The site on this target, a GrpB family protein from Paenibacillus, posed a problem of mixed charge. Its lysines and arginines lay among acidic side chains, with aromatic and aliphatic groups in between, so a binder had to suit several kinds of surface within a short distance.

Target sequence: MEQVIISSYNAEWMQDYEHEQKKIRYSFEGLPVFLEHIGSTAVPGMDSKPTIDMMAGVEELSLVNEAVIERLAGIGYEYVHKPEFPERLFFRKGKWRAGTHHLHVYKFKGPHWINQLLFRDYLKSHEEVKQEYDRLKKKLQAAHTYDRVAYTEGKSDFIIQTIQQAREDKELIARLRSKGLIS

Starting minibinder, 66 residues: MSPEEIKALRREEMDARFPRMKERYERENGGVPMSAAQAAALYNAMAAAIENDEEFDPSDDPDDSY

Predicted starting complex, target first:
């Protein structure tokens, strides 16, 4: 059974993302793509599992053809088919259950793209909420050390409520709009 | 415990977890439930993991990315 691992924040996570996103961008050559560092490794000072989550926004998922998939495989990102989640393409770098990088492909400015940005940026601008999430994850890790499914399940209410609060944060919404990241 | 008994226990756990996963999906998607095709695909993925003596992949849970 795998342990739920939470590591202290590592400033190298952002450099790792920057290095990877350049290679990922080349794999999407000829296709407009928007790349974002997401998840807890994208939030400065947040302890987290050391897996780098990234998302790619595209106009339509069907534009990610066999050529893009082959180029991503060439830099270590294997396509994992998830028919149960047709709004997402999923790519994984590293060994199964020991992966170092996850690439999620969503429709640009679609609901999943927006929710990721809302969650990430709300934590970045609300220190007390960031600390609450950090405490929750450590509590869940202690309660579910060898049960990653239960660990992930335990985060769901916090994630939903945080995104709901982020939607009501007019300054956050205005910043995301000014960057062209949401509608 | 026999392999068949282990699969039966995992099936009971799956039966409890599946409706919770559908409810979470709906809450996270503005009240829009999984389509019948999505729900069938999720159920089949969970059942296949049991039949193949594999653990359910937590990366199949959208909240793993937050």
């Amino acid at each position: 059974m795998e342990q739920v691992i939470i590591s202290s924040y590592n400033a190298e996570w952002m450099q790792d993302y920057e290095h990877e996103q350049k290679k990922i961008r080349y794999s999407f050559e000829g296709l407009p793509v928007f790349l974002e560092h997401i998840g807890s490794t994208a939030v400065p000072g947040m302890d987290s599992k050391p897996t780098i989550d990234m998302m790619a926004g595209v106009e339509e998922l069907s534009l990610v053809n066999e050529a893009v998939i082959e180029r991503l495989a060439g830099i270590g990102y294997e396509y994992v088919h998830k028919p149960e989640f047709p709004e997402r393409l999923f790519f994984r770098k590293g060994k199964w259950r020991a992966g170092t990088h996850h690439l999620h492909v969503y429709k640009f400015k679609g609901p999943h793209w927006i929710n990721q940005l809302l969650f990430r940026d709300y934590l970045k601008s609300h220190e007390e909420v960031k600390q609450e999430y950090d405490r929750l994850k450590k509590k869940l890790q202690a309660a579910h050390t060898y049960d990653r499914v239960a660990y992930t399940e335990g985060k769901s209410d916090f994630i939903i409520q945080t995104i709901q609060q982020a939607r009501e944060d007019k300054e956050l919404i205005a910043r995301l709009r000014s960057k062209g990241l949401i509608s | 415990m026999s392999p068949e008994e282990i699969k039966a226990l995992r099936r009971e756990e799956m039966d409890a977890r599946f409706p919770r996963m559908k409810e979470r999906y709906e809450r996270e998607n503005g009240g829009v439930p999984m389509s019948a095709a999505q729900a069938a695909a999720l159920y089949n993925a969970m059942a296949a993991a049991i039949e193949n003596d594999e653990e359910f992949d937590p990366s199949d849970d959208p909240d793993d990315s937050y």

The binder met the site with two helices and a long, acidic C-terminal loop. Each round made one replacement in the parent sequence, meaning the best design up to that point. All structures, and all gains, losses and neutral effects described here, were estimated by computation and not measured.

## Round 1: R27Q

Arg27, in the binder's first helix, formed a salt bridge with target Asp157 and rested against Ile160. With glutamine there, predicted affinity decreased. The variant could not be placed reliably on the target, so loss of the charge pair was only a plausible explanation.

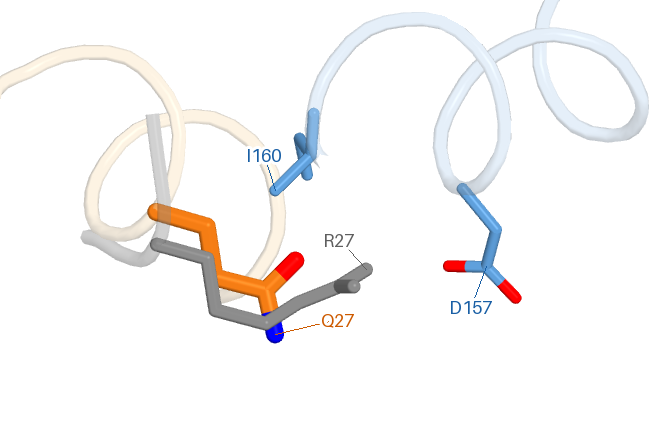
R27Q near target Asp157 and Ile160, with the old side chain in gray, the new one in orange and target residues in blue. These views use one predicted model apiece and draw its polar contacts as dashes; the text counts only contacts that most of the models share.

## Round 2: R24M

Methionine replaced binder Arg24, which lay one helical turn earlier, against target Glu153 and Ser156. The variant was expected to be a weaker binder. No trustworthy pose emerged, but since methionine keeps much of arginine's length, the positive charge near Glu153 may have mattered.

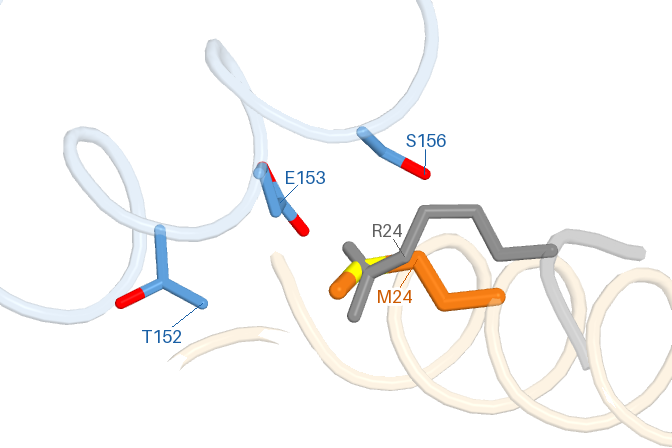
R24M with target Thr152, Glu153 and Ser156.

## Round 3: D61K

This replacement reversed the charge of Asp61, a binder loop residue touching target Thr152. By the model, the result was less likely to bind. Its geometry was uncertain, though a lysine might be unwelcome in a loop that ran past several basic target residues.

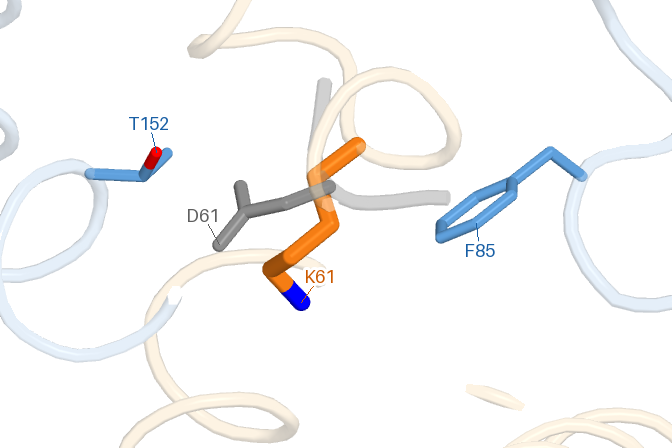
D61K beside target Phe85 and Thr152.

## Round 4: D57S

Binder Asp57, in the same loop, made salt bridges to target Lys82 and Arg92. Replacing it with serine was expected to reduce affinity. New contacts could not be assigned with confidence; the likely cost was that a neutral hydroxyl cannot balance those positive charges.

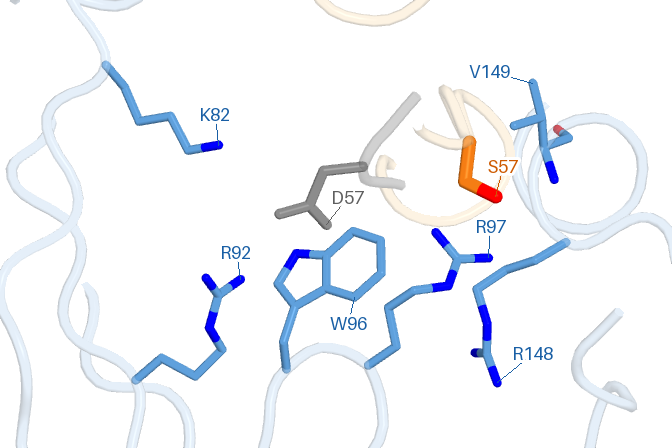
D57S, laid onto the earlier design's pose, with target residues including Lys82, Arg92, Arg97 and Arg148.

## Round 5: L42Y

In the binder's second helix, Leu42 leaned on target Glu84 and was exchanged for tyrosine. Predicted affinity decreased. The larger ring may have been hard to accommodate, but there was no dependable structure in which to check.

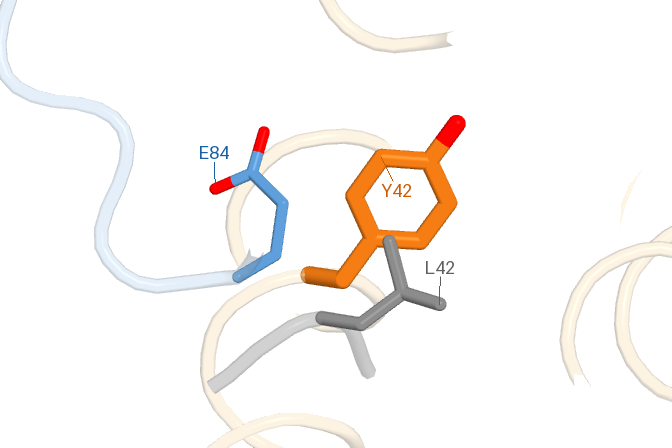
L42Y next to target Glu84.

## Round 6: R20N

Asparagine took the place of Arg20, a residue of the binder's first helix that paired with target Glu153. The model made this variant less likely to bind. Its position on the target was unresolved, but a short, neutral amide could not have kept the salt bridge. The starting design remained the parent sequence.

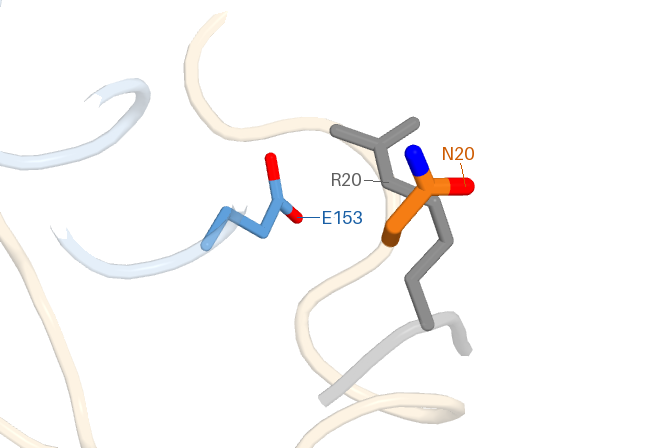
R20N, laid onto the earlier design's pose, with target Glu153.

## Round 7: D63T

Asp63 in the binder's loop hydrogen-bonded to target Ser156 and sat against both that residue and Ile159. Threonine in its place was expected to enhance affinity greatly, and D63T entered the parent sequence.

Thr63 contacted target Thr152. Elsewhere, binder Glu28 gained a hydrogen bond to Ser156, and binder Asp57 gained a salt bridge to Arg148 and a contact with Arg97. Hydrogen bonds to target Glu87 and Arg88 were lost. Removing a carboxylate from a partly nonpolar patch probably lowered the cost of shedding water, although the rearranged contacts may also have contributed.

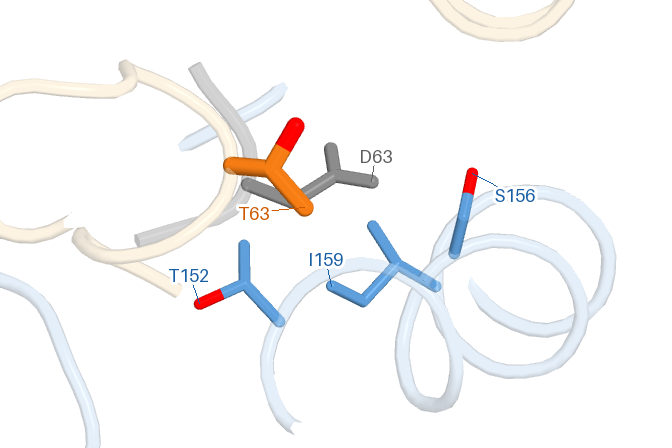
D63T with target Thr152, Ser156 and Ile159.

## Round 8: R27Q

Glutamine was tried again at binder position 27, now alongside Thr63, where arginine still paired with target Asp157. Predicted affinity decreased sharply.

Gln27 lay against target Ile160 without the salt bridge. Binder Asp57 also lost its contacts with Arg97 and Arg148, and new hydrogen bonds to target Glu87, His112 and Asn115 did not compensate. Together with round 1, this suggested that a positive charge was valuable here.

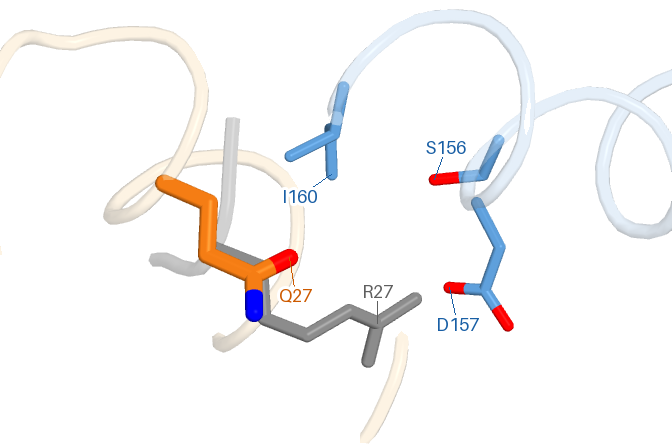
R27Q with target Ser156, Asp157 and Ile160.

## Round 9: E28A

Glu28, at the end of the binder's first helix, hydrogen-bonded to target Ser156 and covered part of Ile160. Trimming it to alanine gave what was expected to be a weaker binder.

Ala28 only grazed target His112, Asn115 and Ile160, and binder Asp57 again lost its bridge to Arg148. A methyl group was probably too small to occupy this part of the interface.

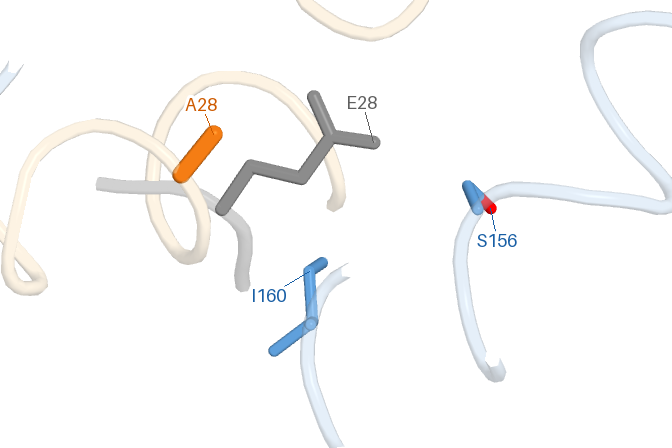
E28A near target Ser156 and Ile160.

## Round 10: R17N

In the parent sequence, Arg17 of the first helix formed a salt bridge with target Asp147 and lay across Val149. Its replacement by asparagine was expected to reduce affinity.

Asn17 retained the Val149 contact but not the ionic one. Binder Arg24 gained a bridge to Glu153, while binder Glu28 came away from Ile160. The loss of arginine's reach and charge was the simplest interpretation.

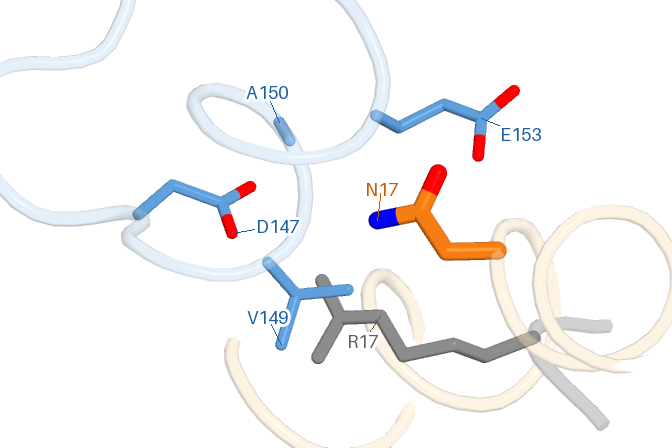
R17N with target Asp147, Val149, Ala150 and Glu153.

## Round 11: S59A

Binder loop residue Ser59, in faint contact with target Lys49, Phe90, His102 and Arg148, became alanine. Predicted affinity was essentially unchanged, and the replacement was not carried forward.

Ala59 made similarly glancing contacts, and target Val149 exchanged binder Pro58 for Phe56 as a neighbour. The hydroxyl appeared to contribute little in this background.

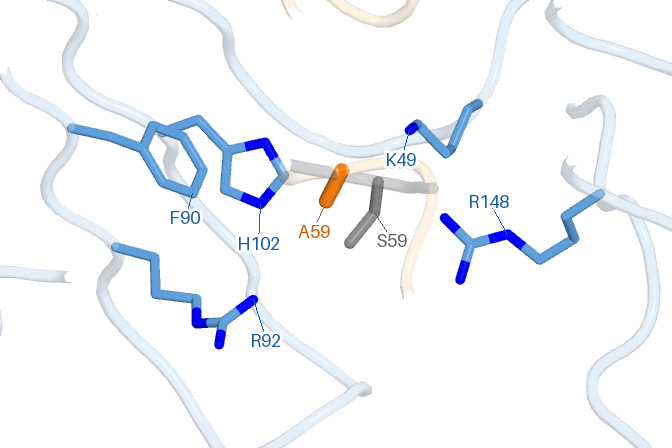
S59A among target Lys49, Phe90, Arg92, His102 and Arg148.

## Round 12: D60S

Asp60 in the binder's loop formed salt bridges with target Lys82 and Arg92, touched Phe90 and made a backbone hydrogen bond to Arg88. The serine variant was expected to be a stronger binder, so the parent sequence became D60S/D63T.

Ser60 hydrogen-bonded to both target Lys82 and Glu84. Binder Tyr25 regained its hydrogen bond to Glu87, while binder Asp57 gave up its bridge to Arg148. A hydroxyl can donate and accept hydrogen bonds, which may suit a position between opposite charges. In the starting design, Asp60 had lain close to the like-charged Glu84, so relief of repulsion was also plausible.

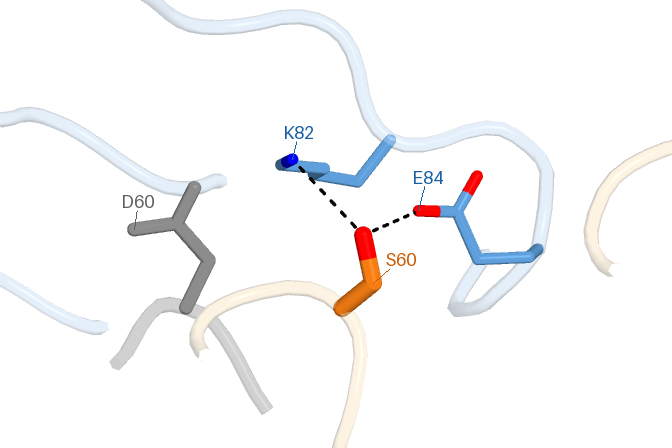
D60S, with the old binder laid onto the new pose, beside target Lys82 and Glu84.

## Round 13: D64S

Further along the binder's loop, serine replaced Asp64, which held target Lys49 through a salt bridge and a backbone hydrogen bond. By the model, the variant was about as likely to bind as the parent sequence, which was retained.

Ser64 merely brushed target Thr152 and Lys155, while binder Glu55 gained a salt bridge to Arg148. Either that gain offset the loss, or the Lys49 pairing was worth little.

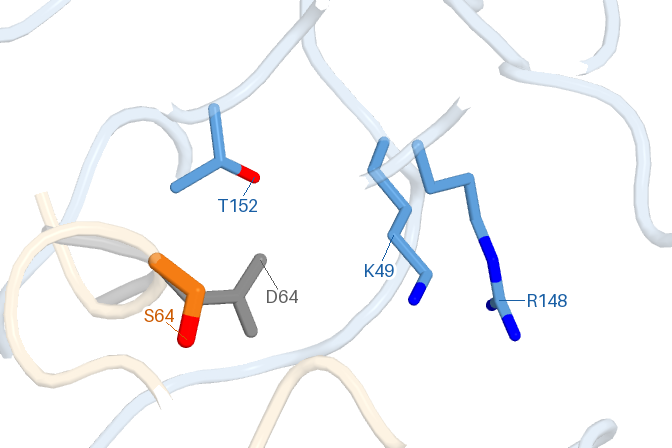
D64S with target Lys49, Arg148 and Thr152.

## Round 14: R24H

Binder Arg24, still lying along target Glu153 and Ser156, was replaced with histidine. This was expected to reduce affinity.

His24 kept contact with Ser156 and added a hydrogen bond to it, but no longer reached Glu153. Histidine is shorter and mostly uncharged, and the methionine of round 2 was long but neutral. Both results were consistent with a preference for a long cationic side chain.

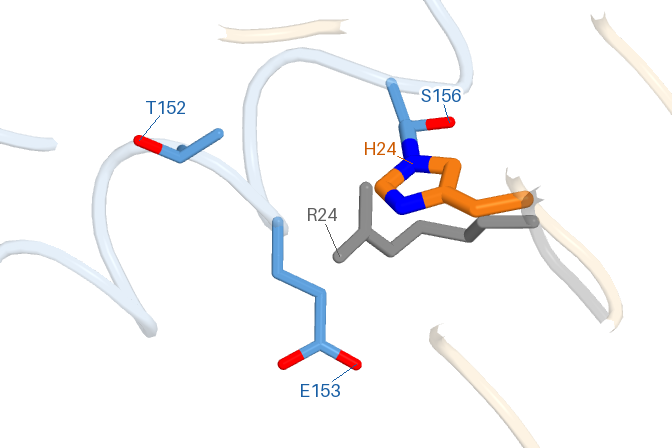
R24H beside target Thr152, Glu153 and Ser156.

## Round 15: P62Y

Pro62 in the binder's loop rested on target Phe85. Tyrosine at this position made the design less likely to bind, by the model.

Tyr62 also contacted Phe85, but neighbouring binder Thr63 lost touch with target Thr152. Proline restricts the backbone and may have held the loop in a useful shape, which an aromatic ring would not do.

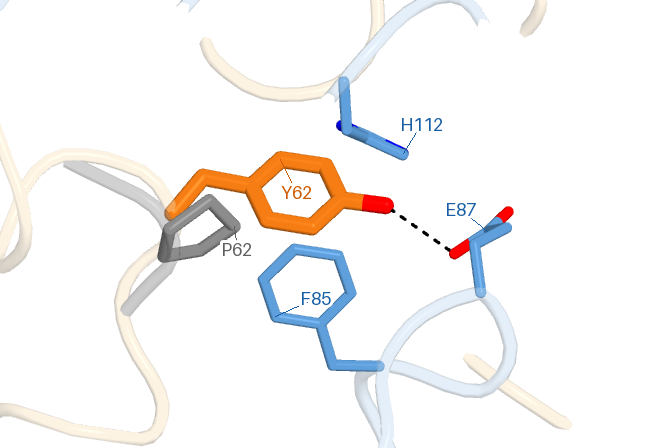
P62Y with target Phe85, Glu87 and His112.

## Round 16: E28L

Leucine replaced binder Glu28, which still hydrogen-bonded to target Ser156 and contacted Ile160. Predicted affinity increased by a large margin, and the replacement was kept.

Leu28 lay against target Ile160 and made a backbone hydrogen bond to Asn115. Binder Arg24 gained a salt bridge to Glu153 and a contact with Ile160, and binder Arg17 also reached Glu153. Read with the alanine of round 9, this suggested that the position needed bulk and did best when that bulk was nonpolar. Binder Tyr25 lost its hydrogen bond to Glu87, and binder Arg27 its bridge to Asp157, so that particular charge pair was apparently dispensable in this arrangement.

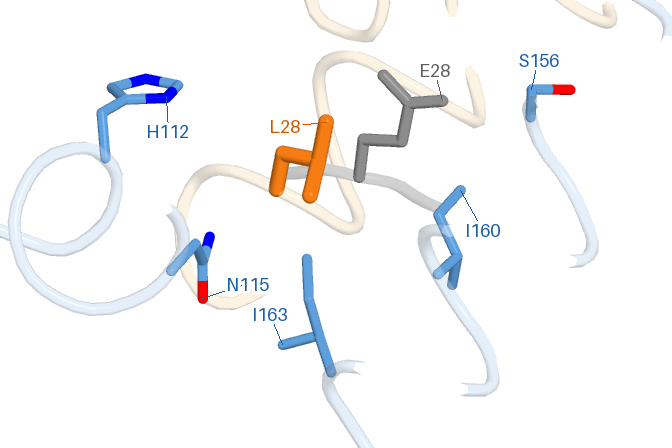
E28L among target His112, Asn115, Ser156, Ile160 and Ile163.

## The resulting design

The highest-ranked design carried E28L/D60S/D63T and was expected to be a far stronger binder than the start.

Final sequence: MSPEEIKALRREEMDARFPRMKERYERLNGGVPMSAAQAAALYNAMAAAIENDEEFDPSSDPTDSY

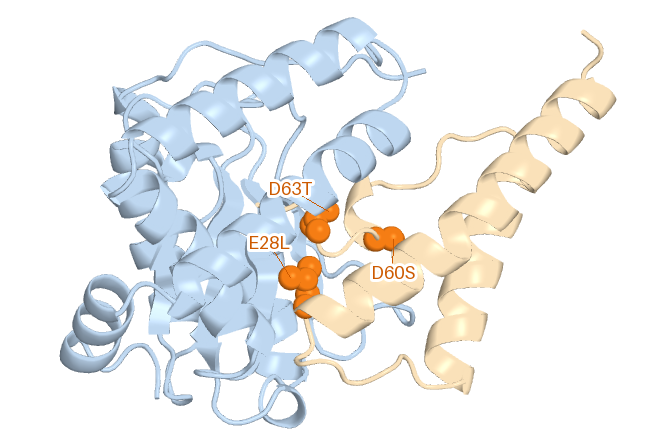
The whole final complex, with the target in pale blue, the binder in pale orange and the side chains that differ from the start as orange spheres.

## What the predictions favored

Along the binder's first helix, the predictions favored arginines at 17, 20, 24 and 27, followed by a sizeable nonpolar residue at 28. In the confidently modelled final complex, Arg17, Arg20 and Arg24 converged on target Glu153, while Arg24, Arg27 and Leu28 covered target Ile160.

In the binder's loop, they favored aspartate at 57 for target Lys82 and Arg92, a small hydroxyl at 60 between Lys82 and Glu84, proline at 62 against Phe85, and neutral threonine at 63, which ended up against Ser156 and Ile159. Binder positions 59 and 64 tolerated the small replacements tried. Binder Tyr66 nestled among target Phe119, Ile159 and Ile163, but its importance went untested.

The changes to avoid in the binder, according to the model, were neutralizing the helical arginines or Asp57, shrinking position 28 to alanine, placing lysine at 61, and putting tyrosine at 42 or 62. Overall, the predictions favored charge where the target offered a clear opposite charge, and neutral side chains of suitable size where its surface was mixed or nonpolar.